The target was an RNI-like protein from Mortierellaceae.

Target sequence: MESVERNKHHIKHLEIKSCAFGQSSTSARCEIISSIIKNSTLVTLDLVNSLIGDNEAVVLSEALKTNSTLATLGLEYNSIGDNGAVALSEALKTNSTLTTLNLTETSIGRNGAQALFESLKTNSTLTNLNLWGISVGEKGAVALSEALKTNSTLTILDLWGGWMESYGAEVLSEALKTNSTLITLELGDNLIGPDGAVALSEALKTNSTLTTLGLESNSIGDSGAQALSDVLKTNSSLIALNLRENSIGPNGAQALSEALKTNSTLTA

Starting nanobody, numbered sequentially along the chain: QVQLQESGGGLVQAGGSLRLSCAASGSTVSNVNTTWYRQAPGKQREWVATMHSNGGTDYASSVEGRFTLSRDNAKNTVYLQMNSLKPEDTAVYYCNLLRLMEKYWGQGTQVTVSS

The two are predicted to dock like this:
């Protein structure tokens, strides 16, 4: 059964969850997507798990260049790869209405991620970018760092599982020292390690706008926990810090506990 | 439930080749991202290569040009062909599947490259 909306003049929010839509041909999906975006006033379009690949993403991206109504686009759990991500990045350079883009668990690799980050140098309307489970790597981390030094509109970035490692965390930390608009940064499962935690702690000494930092499953250890504990004694902007599953032993836990005795802003 | 079995590790001389296998059950490899990691003694785990659900591949710069991913959907297996091996490639290699925001790990296979 197809769940594609047919009364486009009255609908602001459309969610397509259909095995039938996903089973239709690429040509049919491309025509439906183009028609929806070009001929509607949709504010939200959710295409979760709809077998959207690069061909569909290219068509969607072309339509986005001229669309002025869509604010939220969900593309989670689709097979969009680097070519589709490049097309989306080109659309983001000219689209001025999309604020939220979700690409969770797509097939985008580090080349596509790099293109998306480079588009942030010119895009000034996207505020939420979700790249959960996307390969970013060290080169992607460099591109992101460069983008964050100039972008002043992105406030929420999810990079869970991005393979940034300690070097990527070091490079990103340099951007965080000067970026004053990012509010939420999710870096779970990025292989950051103790050295990456030290680098992020250095950024938090001067960054006063980040309020949520997710560091779950990064093998931070006791030495990384110590570095974070030290900065928490003086940082007064961070509200939430997720350190679950980081191999923090009793020494690291004690350091965090002592920091929390003097820190009055962290609540999570 | 999702289970992963790595195989194909062993001892090899520098310049040699090995092919690692990651066989999956409980999930297909064609609908998920499959990642190879490695961890040398006393080192942090590092990313090696990822095969995306659409068949695209990414490689860490330290292995690019020497390692190649492939997939056999009928055997539900992802392969890592490792050529021109160097002593610094010595590590336990393990594969990981990411499905619906959950990670599934194998137990790993040892690769030792002698000089």

All structures and binding effects here were computed rather than measured, and they may be mistaken.

## Design 1: positions 58 and 100

Asp58→Tyr + Leu100→Pro was predicted to weaken binding sharply and gave no reliable pose. In the starting binder, Asp58 in CDR2 formed a salt bridge with target Arg110, while Leu100 in CDR3 lay against target Tyr77 and hydrogen-bonded through its backbone to target Glu105. Tyrosine lacks the charge and proline lacks a backbone NH, so either could have been responsible.

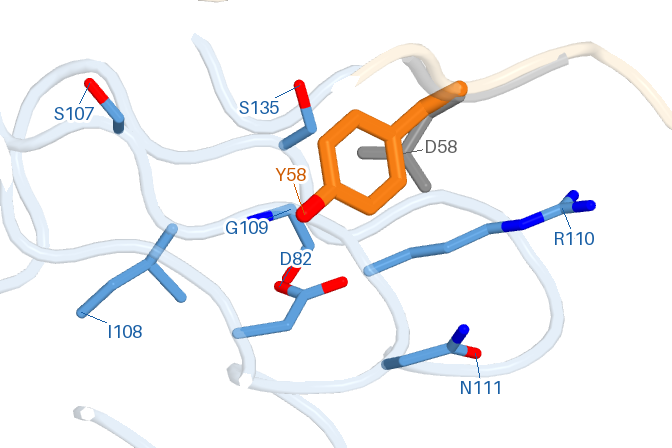
Asp58→Tyr laid onto the earlier pose near target Asp82, Gly109 and Arg110, with the old side chain gray, the new one orange and target residues blue. Dashes in these pictures mark polar contacts in a single prediction; the description keeps to bonds found in a majority of the models.

## Design 2: positions 52, 54 and 101

The calculation strongly disfavored His52→Glu + Asn54→Val + Met101→Leu, finding no convincing complex. His52 and Asn54 in CDR2 had rested on target Ser107, and Met101 in CDR3 on target Tyr77 and Trp132. A new charge or the branched side chains may have fitted poorly there.

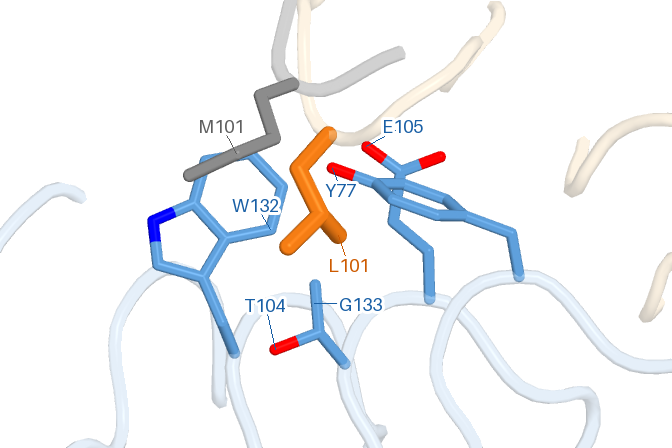
Met101→Leu laid onto the earlier pose beside target Tyr77, Glu105 and Trp132.

## Design 3: positions 50, 98 and 100

Thr50→Asn + Leu98→Asp + Leu100→Ile was also heavily disfavored, with no dependable pose. Thr50 in CDR2 had only grazed the target, but Leu98 in CDR3 had lain against target Glu105 and Trp132. Aspartate would trade that nonpolar packing for a negative charge near another, a plausible but unisolated cause.

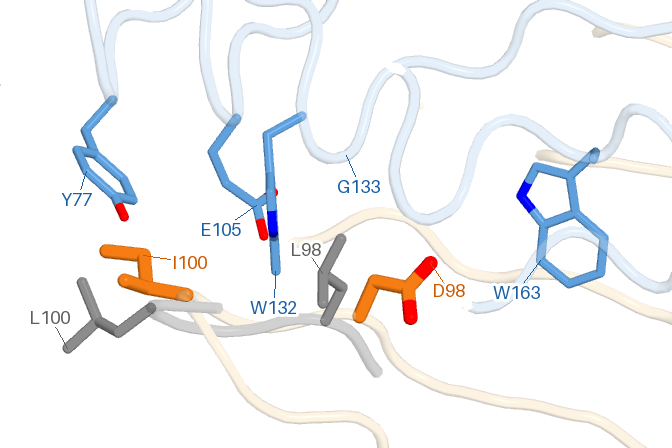
Leu98→Asp + Leu100→Ile near target Tyr77, Glu105 and Trp132.

## Design 4: positions 58 and 100

Asp58→Glu + Leu100→Trp was predicted to strengthen binding and became the working design. Glu58 kept the salt bridge to target Arg110, gained a hydrogen bond to target Ser135 and no longer sat close to the like-charged target Asp82. Trp100 preserved the old leucine's contacts and extended its larger ring to target Asn49. Either could have contributed.

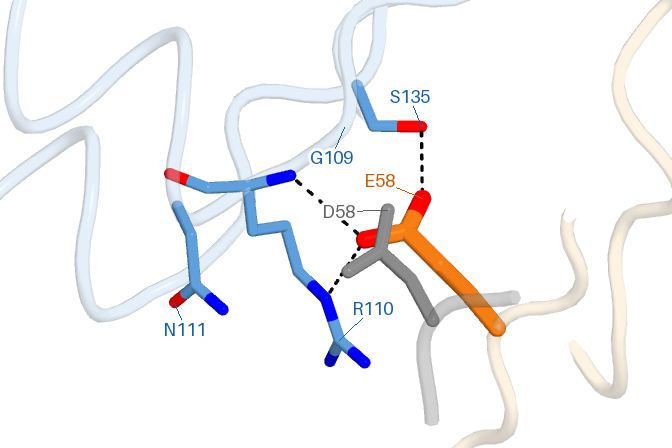
Asp58→Glu beside target Gly109, Arg110 and Ser135.

## Design 5: positions 35 and 53

With Thr35→Ser + Ser53→Asp, predicted binding weakened greatly and no pose could be trusted. Thr35 in CDR1 had touched target Trp163, and Ser53 in CDR2 had hydrogen-bonded to target Ser107. Losing threonine's methyl group might have loosened the first contact, while aspartate might have disturbed the second.

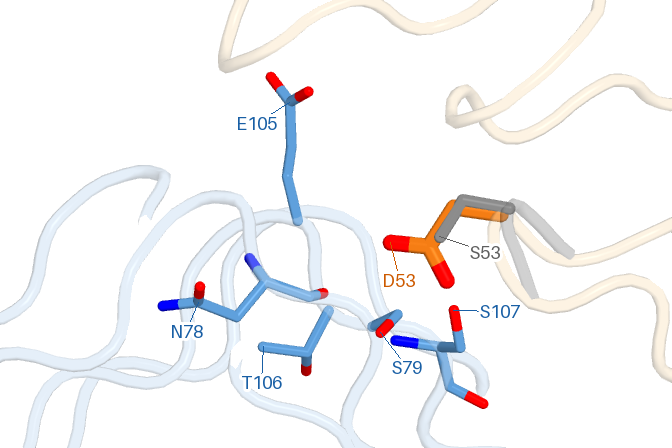
Ser53→Asp laid onto the earlier pose near target Glu105, Thr106 and Ser107.

## Design 6: positions 54 and 58

Asn54→His + Glu58→Leu was strongly disfavored, leaving the binder's placement uncertain. Leucine could make neither Glu58's salt bridge to target Arg110 nor its side-chain hydrogen bonds. The bulkier histidine may also have upset the backbone hydrogen bond from binder position 54 to target Ser107.

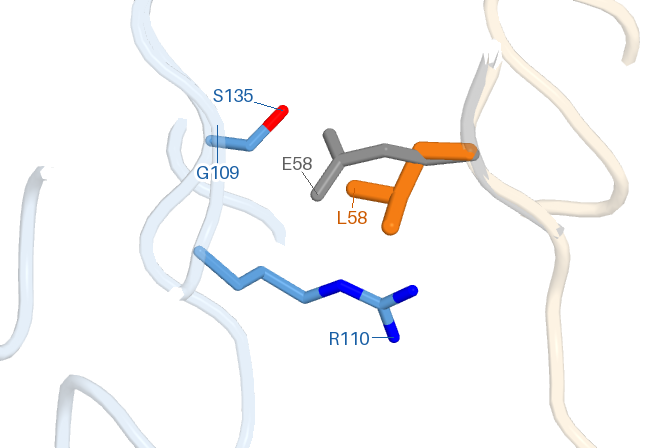
Glu58→Leu laid onto the earlier pose beside target Gly109, Arg110 and Ser135.

## Design 7: positions 33 and 102

The calculation favored Asn33→Arg + Glu102→Arg, and both changes were carried forward. In CDR1, Asn33 had hydrogen-bonded to the backbone of target Thr106; the longer arginine bonded to that of target Gly133 instead and lay against target Trp163. Position 102 in CDR3 remained peripheral, though removing an acid near target Glu105 may have helped. Framework Gln44 lost its hydrogen bond to target Leu191.

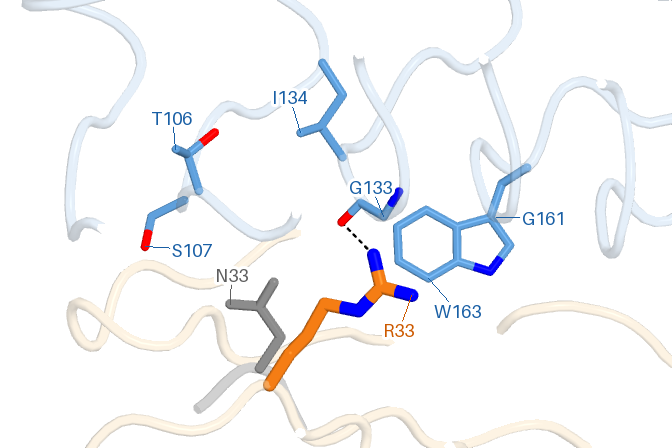
Asn33→Arg near target Thr106, Gly133 and Trp163.

## Design 8: positions 53 and 58

Ser53→Ala + Glu58→Leu was predicted to weaken binding severely, and no credible complex emerged. Alanine removed the hydroxyl that had bonded to target Ser107, and leucine again removed the charge facing target Arg110. The repeat cast suspicion on Leu58, although it had a companion change both times.

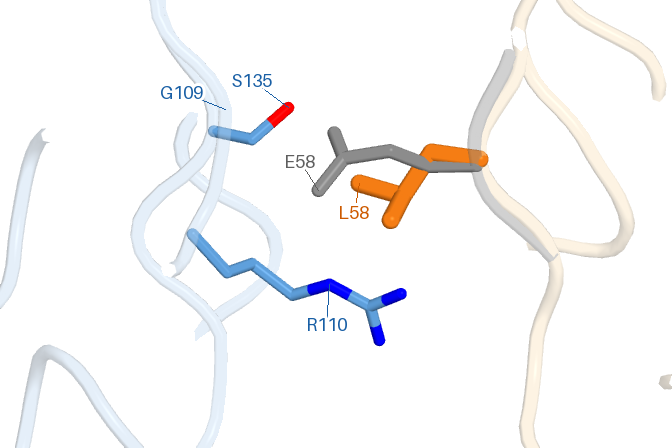
Glu58→Leu laid onto the earlier pose near target Gly109, Arg110 and Ser135.

## Design 9: positions 33, 50 and 99

Arg33→Tyr + Thr50→Phe + Arg99→Tyr was disfavored by a wide margin and yielded no reliable pose. Arg33 and Thr50 had both lain against target Trp163, so aromatic rings might have crowded it, and Arg33's bond to the target backbone was probably lost. Arg99 in CDR3 had scarcely reached target Glu105.

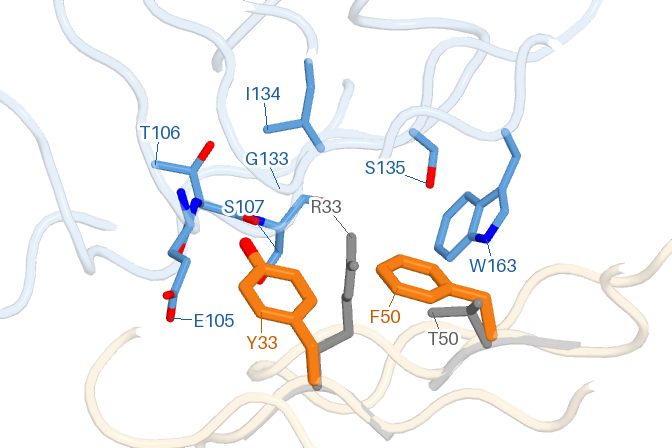
Arg33→Tyr + Thr50→Phe laid onto the earlier pose near target Gly133, Ser135 and Trp163.

## Design 10: positions 52 and 103

His52→Phe + Lys103→Ser was predicted to strengthen binding, making it the working design. Phe52 gave up histidine's hydrogen bond to target Ser135 but spread across target Ser107, Gly109 and Ser135, small residues that a flat ring can approach closely. In CDR3, Ser103 had no lasting contact, whereas lysine had touched target Trp160 and formed a salt bridge with target Asp189. That bridge was evidently dispensable here. Glu58 also sat near target Asp82 again.

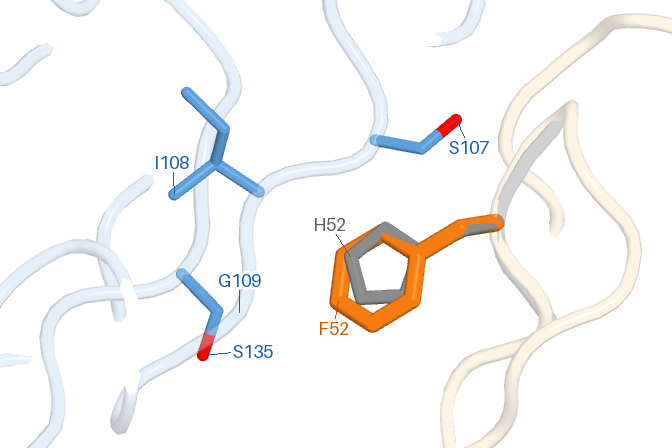
His52→Phe beside target Ser107, Gly109 and Ser135.

## Design 11: positions 53 and 98

The calculation disfavored Ser53→Tyr + Leu98→Met. Tyr53 leaned on target Glu105 and Thr106 but lost serine's hydrogen bonds to target Ser107. Met98 kept leucine's contact with target Trp132 and added target Gly161 and Asp189. Framework Arg45 and Trp47 gained contacts too, but binder Tyr37 and Thr50 came away from target Trp163. The lost interactions apparently mattered more than the added packing.

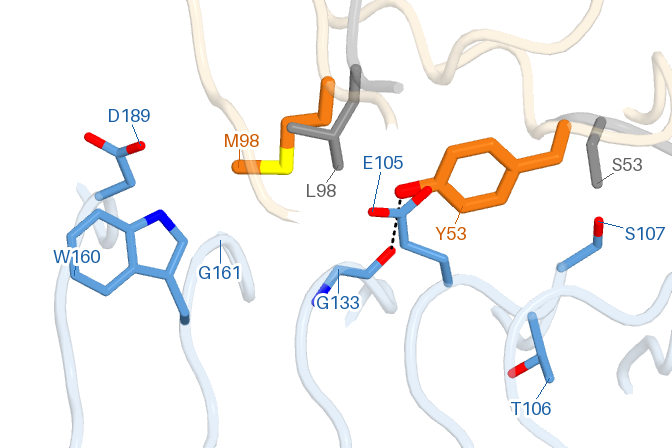
Ser53→Tyr + Leu98→Met near target Glu105, Thr106, Ser107, Gly161 and Asp189.

## Design 12: positions 52 and 53

Predicted binding weakened drastically with Phe52→Gly + Ser53→Glu, and the pose became uncertain. Glycine removed the ring covering target Ser107, Gly109 and Ser135, while glutamate replaced the small hydroxyl bonded to target Ser107. Together they probably undid much of CDR2's fit.

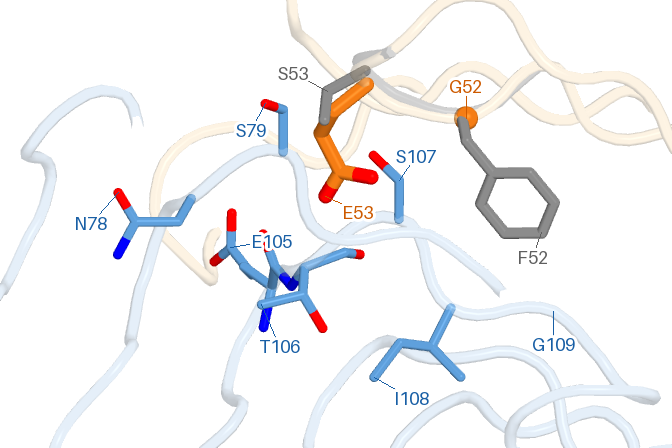
Phe52→Gly + Ser53→Glu laid onto the earlier pose near target Glu105, Ser107 and Gly109.

## Design 13: positions 58 and 102

Glu58→Asp + Arg102→Val was strongly disfavored. Asp58 retained the bonds to target Arg110 and Ser135 and lost contact with target Gly109, while Val102 lost arginine's faint contacts with target Glu105 and Trp132. Elsewhere, binder Arg33 lost a hydrogen bond to target Gly161, and binder Tyr37 and Met101 shed some packing. These modest differences did not fully explain so large a drop.

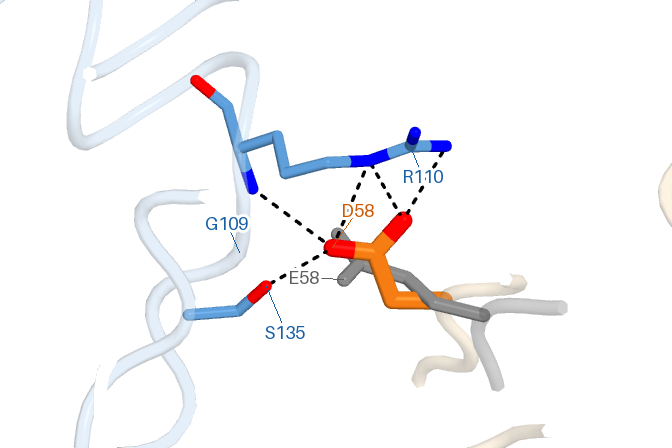
Glu58→Asp beside target Gly109, Arg110 and Ser135.

## Design 14: positions 98 and 99

Leu98→His + Arg99→Glu was predicted to weaken binding greatly, with no trustworthy pose. Histidine put a polar ring where leucine had met target Trp132. Glutamate reversed the charge at position 99, which had only brushed target Glu105. This design alone could not separate the two effects.

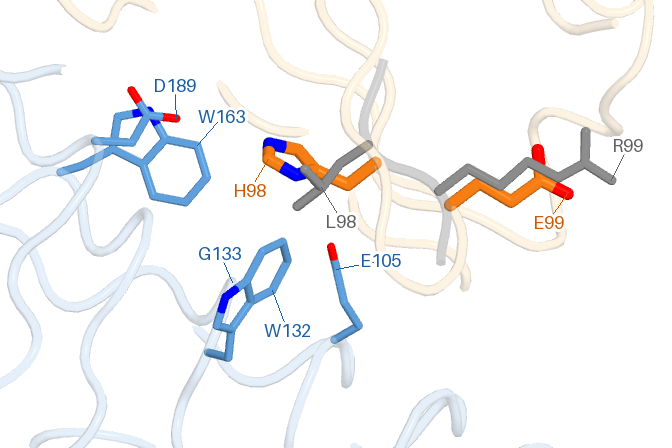
Leu98→His + Arg99→Glu near target Glu105, Trp132 and Asp189.

## Design 15: positions 50, 99 and 101

Thr50→Val + Arg99→Glu + Met101→Gln was favored by the calculation, and all three changes were kept. Val50 met target Trp163 with a threonine-sized but nonpolar side chain. Gln101 retained methionine's contacts with target Thr104, Glu105 and Trp132, and its amide hydrogen-bonded to target Tyr77, where methionine had only packed. Framework Trp47 gained a hydrogen bond to target Glu165 and contact with target Leu191. Glu99 stayed marginal, and its tolerance here pointed to His98 as the likelier problem in design 14.

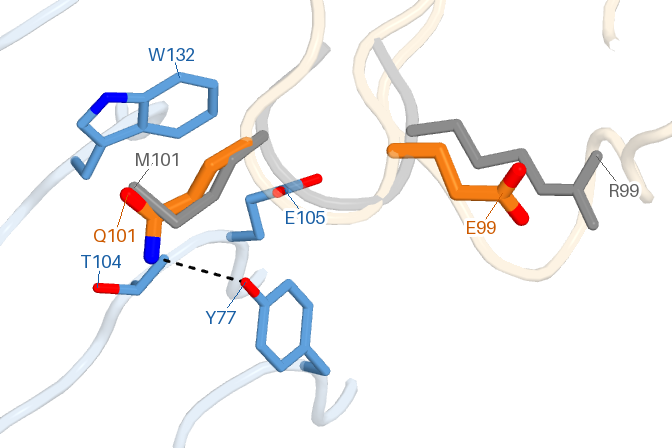
Arg99→Glu + Met101→Gln near target Tyr77, Thr104, Glu105 and Trp132.

## The resulting nanobody

Design 15 was the best overall, combining the changes from designs 4, 7, 10 and 15. It had a confidently modelled interface and was predicted to bind far more strongly than the start.

Final sequence: QVQLQESGGGLVQAGGSLRLSCAASGSTVSNVRTTWYRQAPGKQREWVAVMFSNGGTEYASSVEGRFTLSRDNAKNTVYLQMNSLKPEDTAVYYCNLLEWQRSYWGQGTQVTVSS

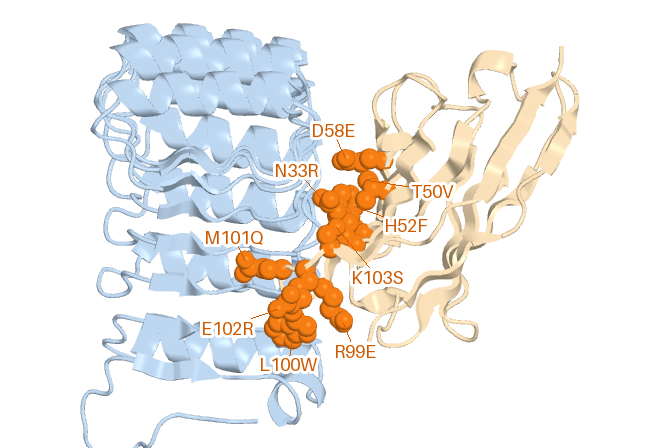
The whole final complex, with the target pale blue, the binder pale orange and side chains that differ from the start as orange spheres.

## What this target wants

Because changes always came in groups, preferences at single positions are inferences. The predictions favored close packing around target Trp163, supplied by binder Arg33, Thr35, Tyr37, Trp47 and a compact Val50, with the arginine also bonding to the backbone at target Gly133 and Gly161. In CDR2, they favored an aromatic ring at 52 over target Ser107 and Gly109, small polar Ser53 and Asn54 against target Ser107, and glutamate at 58 facing target Arg110.

In CDR3, the predictions favored leucine at 98 against target Trp132, a large aromatic at 100 against target Asn49 and Tyr77, and a hydrogen-bonding glutamine at 101. The backbone at both 100 and 101 bonded to target Glu105. Binder positions 99, 102 and 103 made little direct contact, although the design that replaced Arg102 with valine fared poorly.

The changes to avoid, each seen only in disfavored designs, were replacing Ser53, Asn54 or Leu98, removing the acid at 58 or shortening it again, and putting glycine or glutamate at 52, asparagine or phenylalanine at 50, or proline or isoleucine at 100.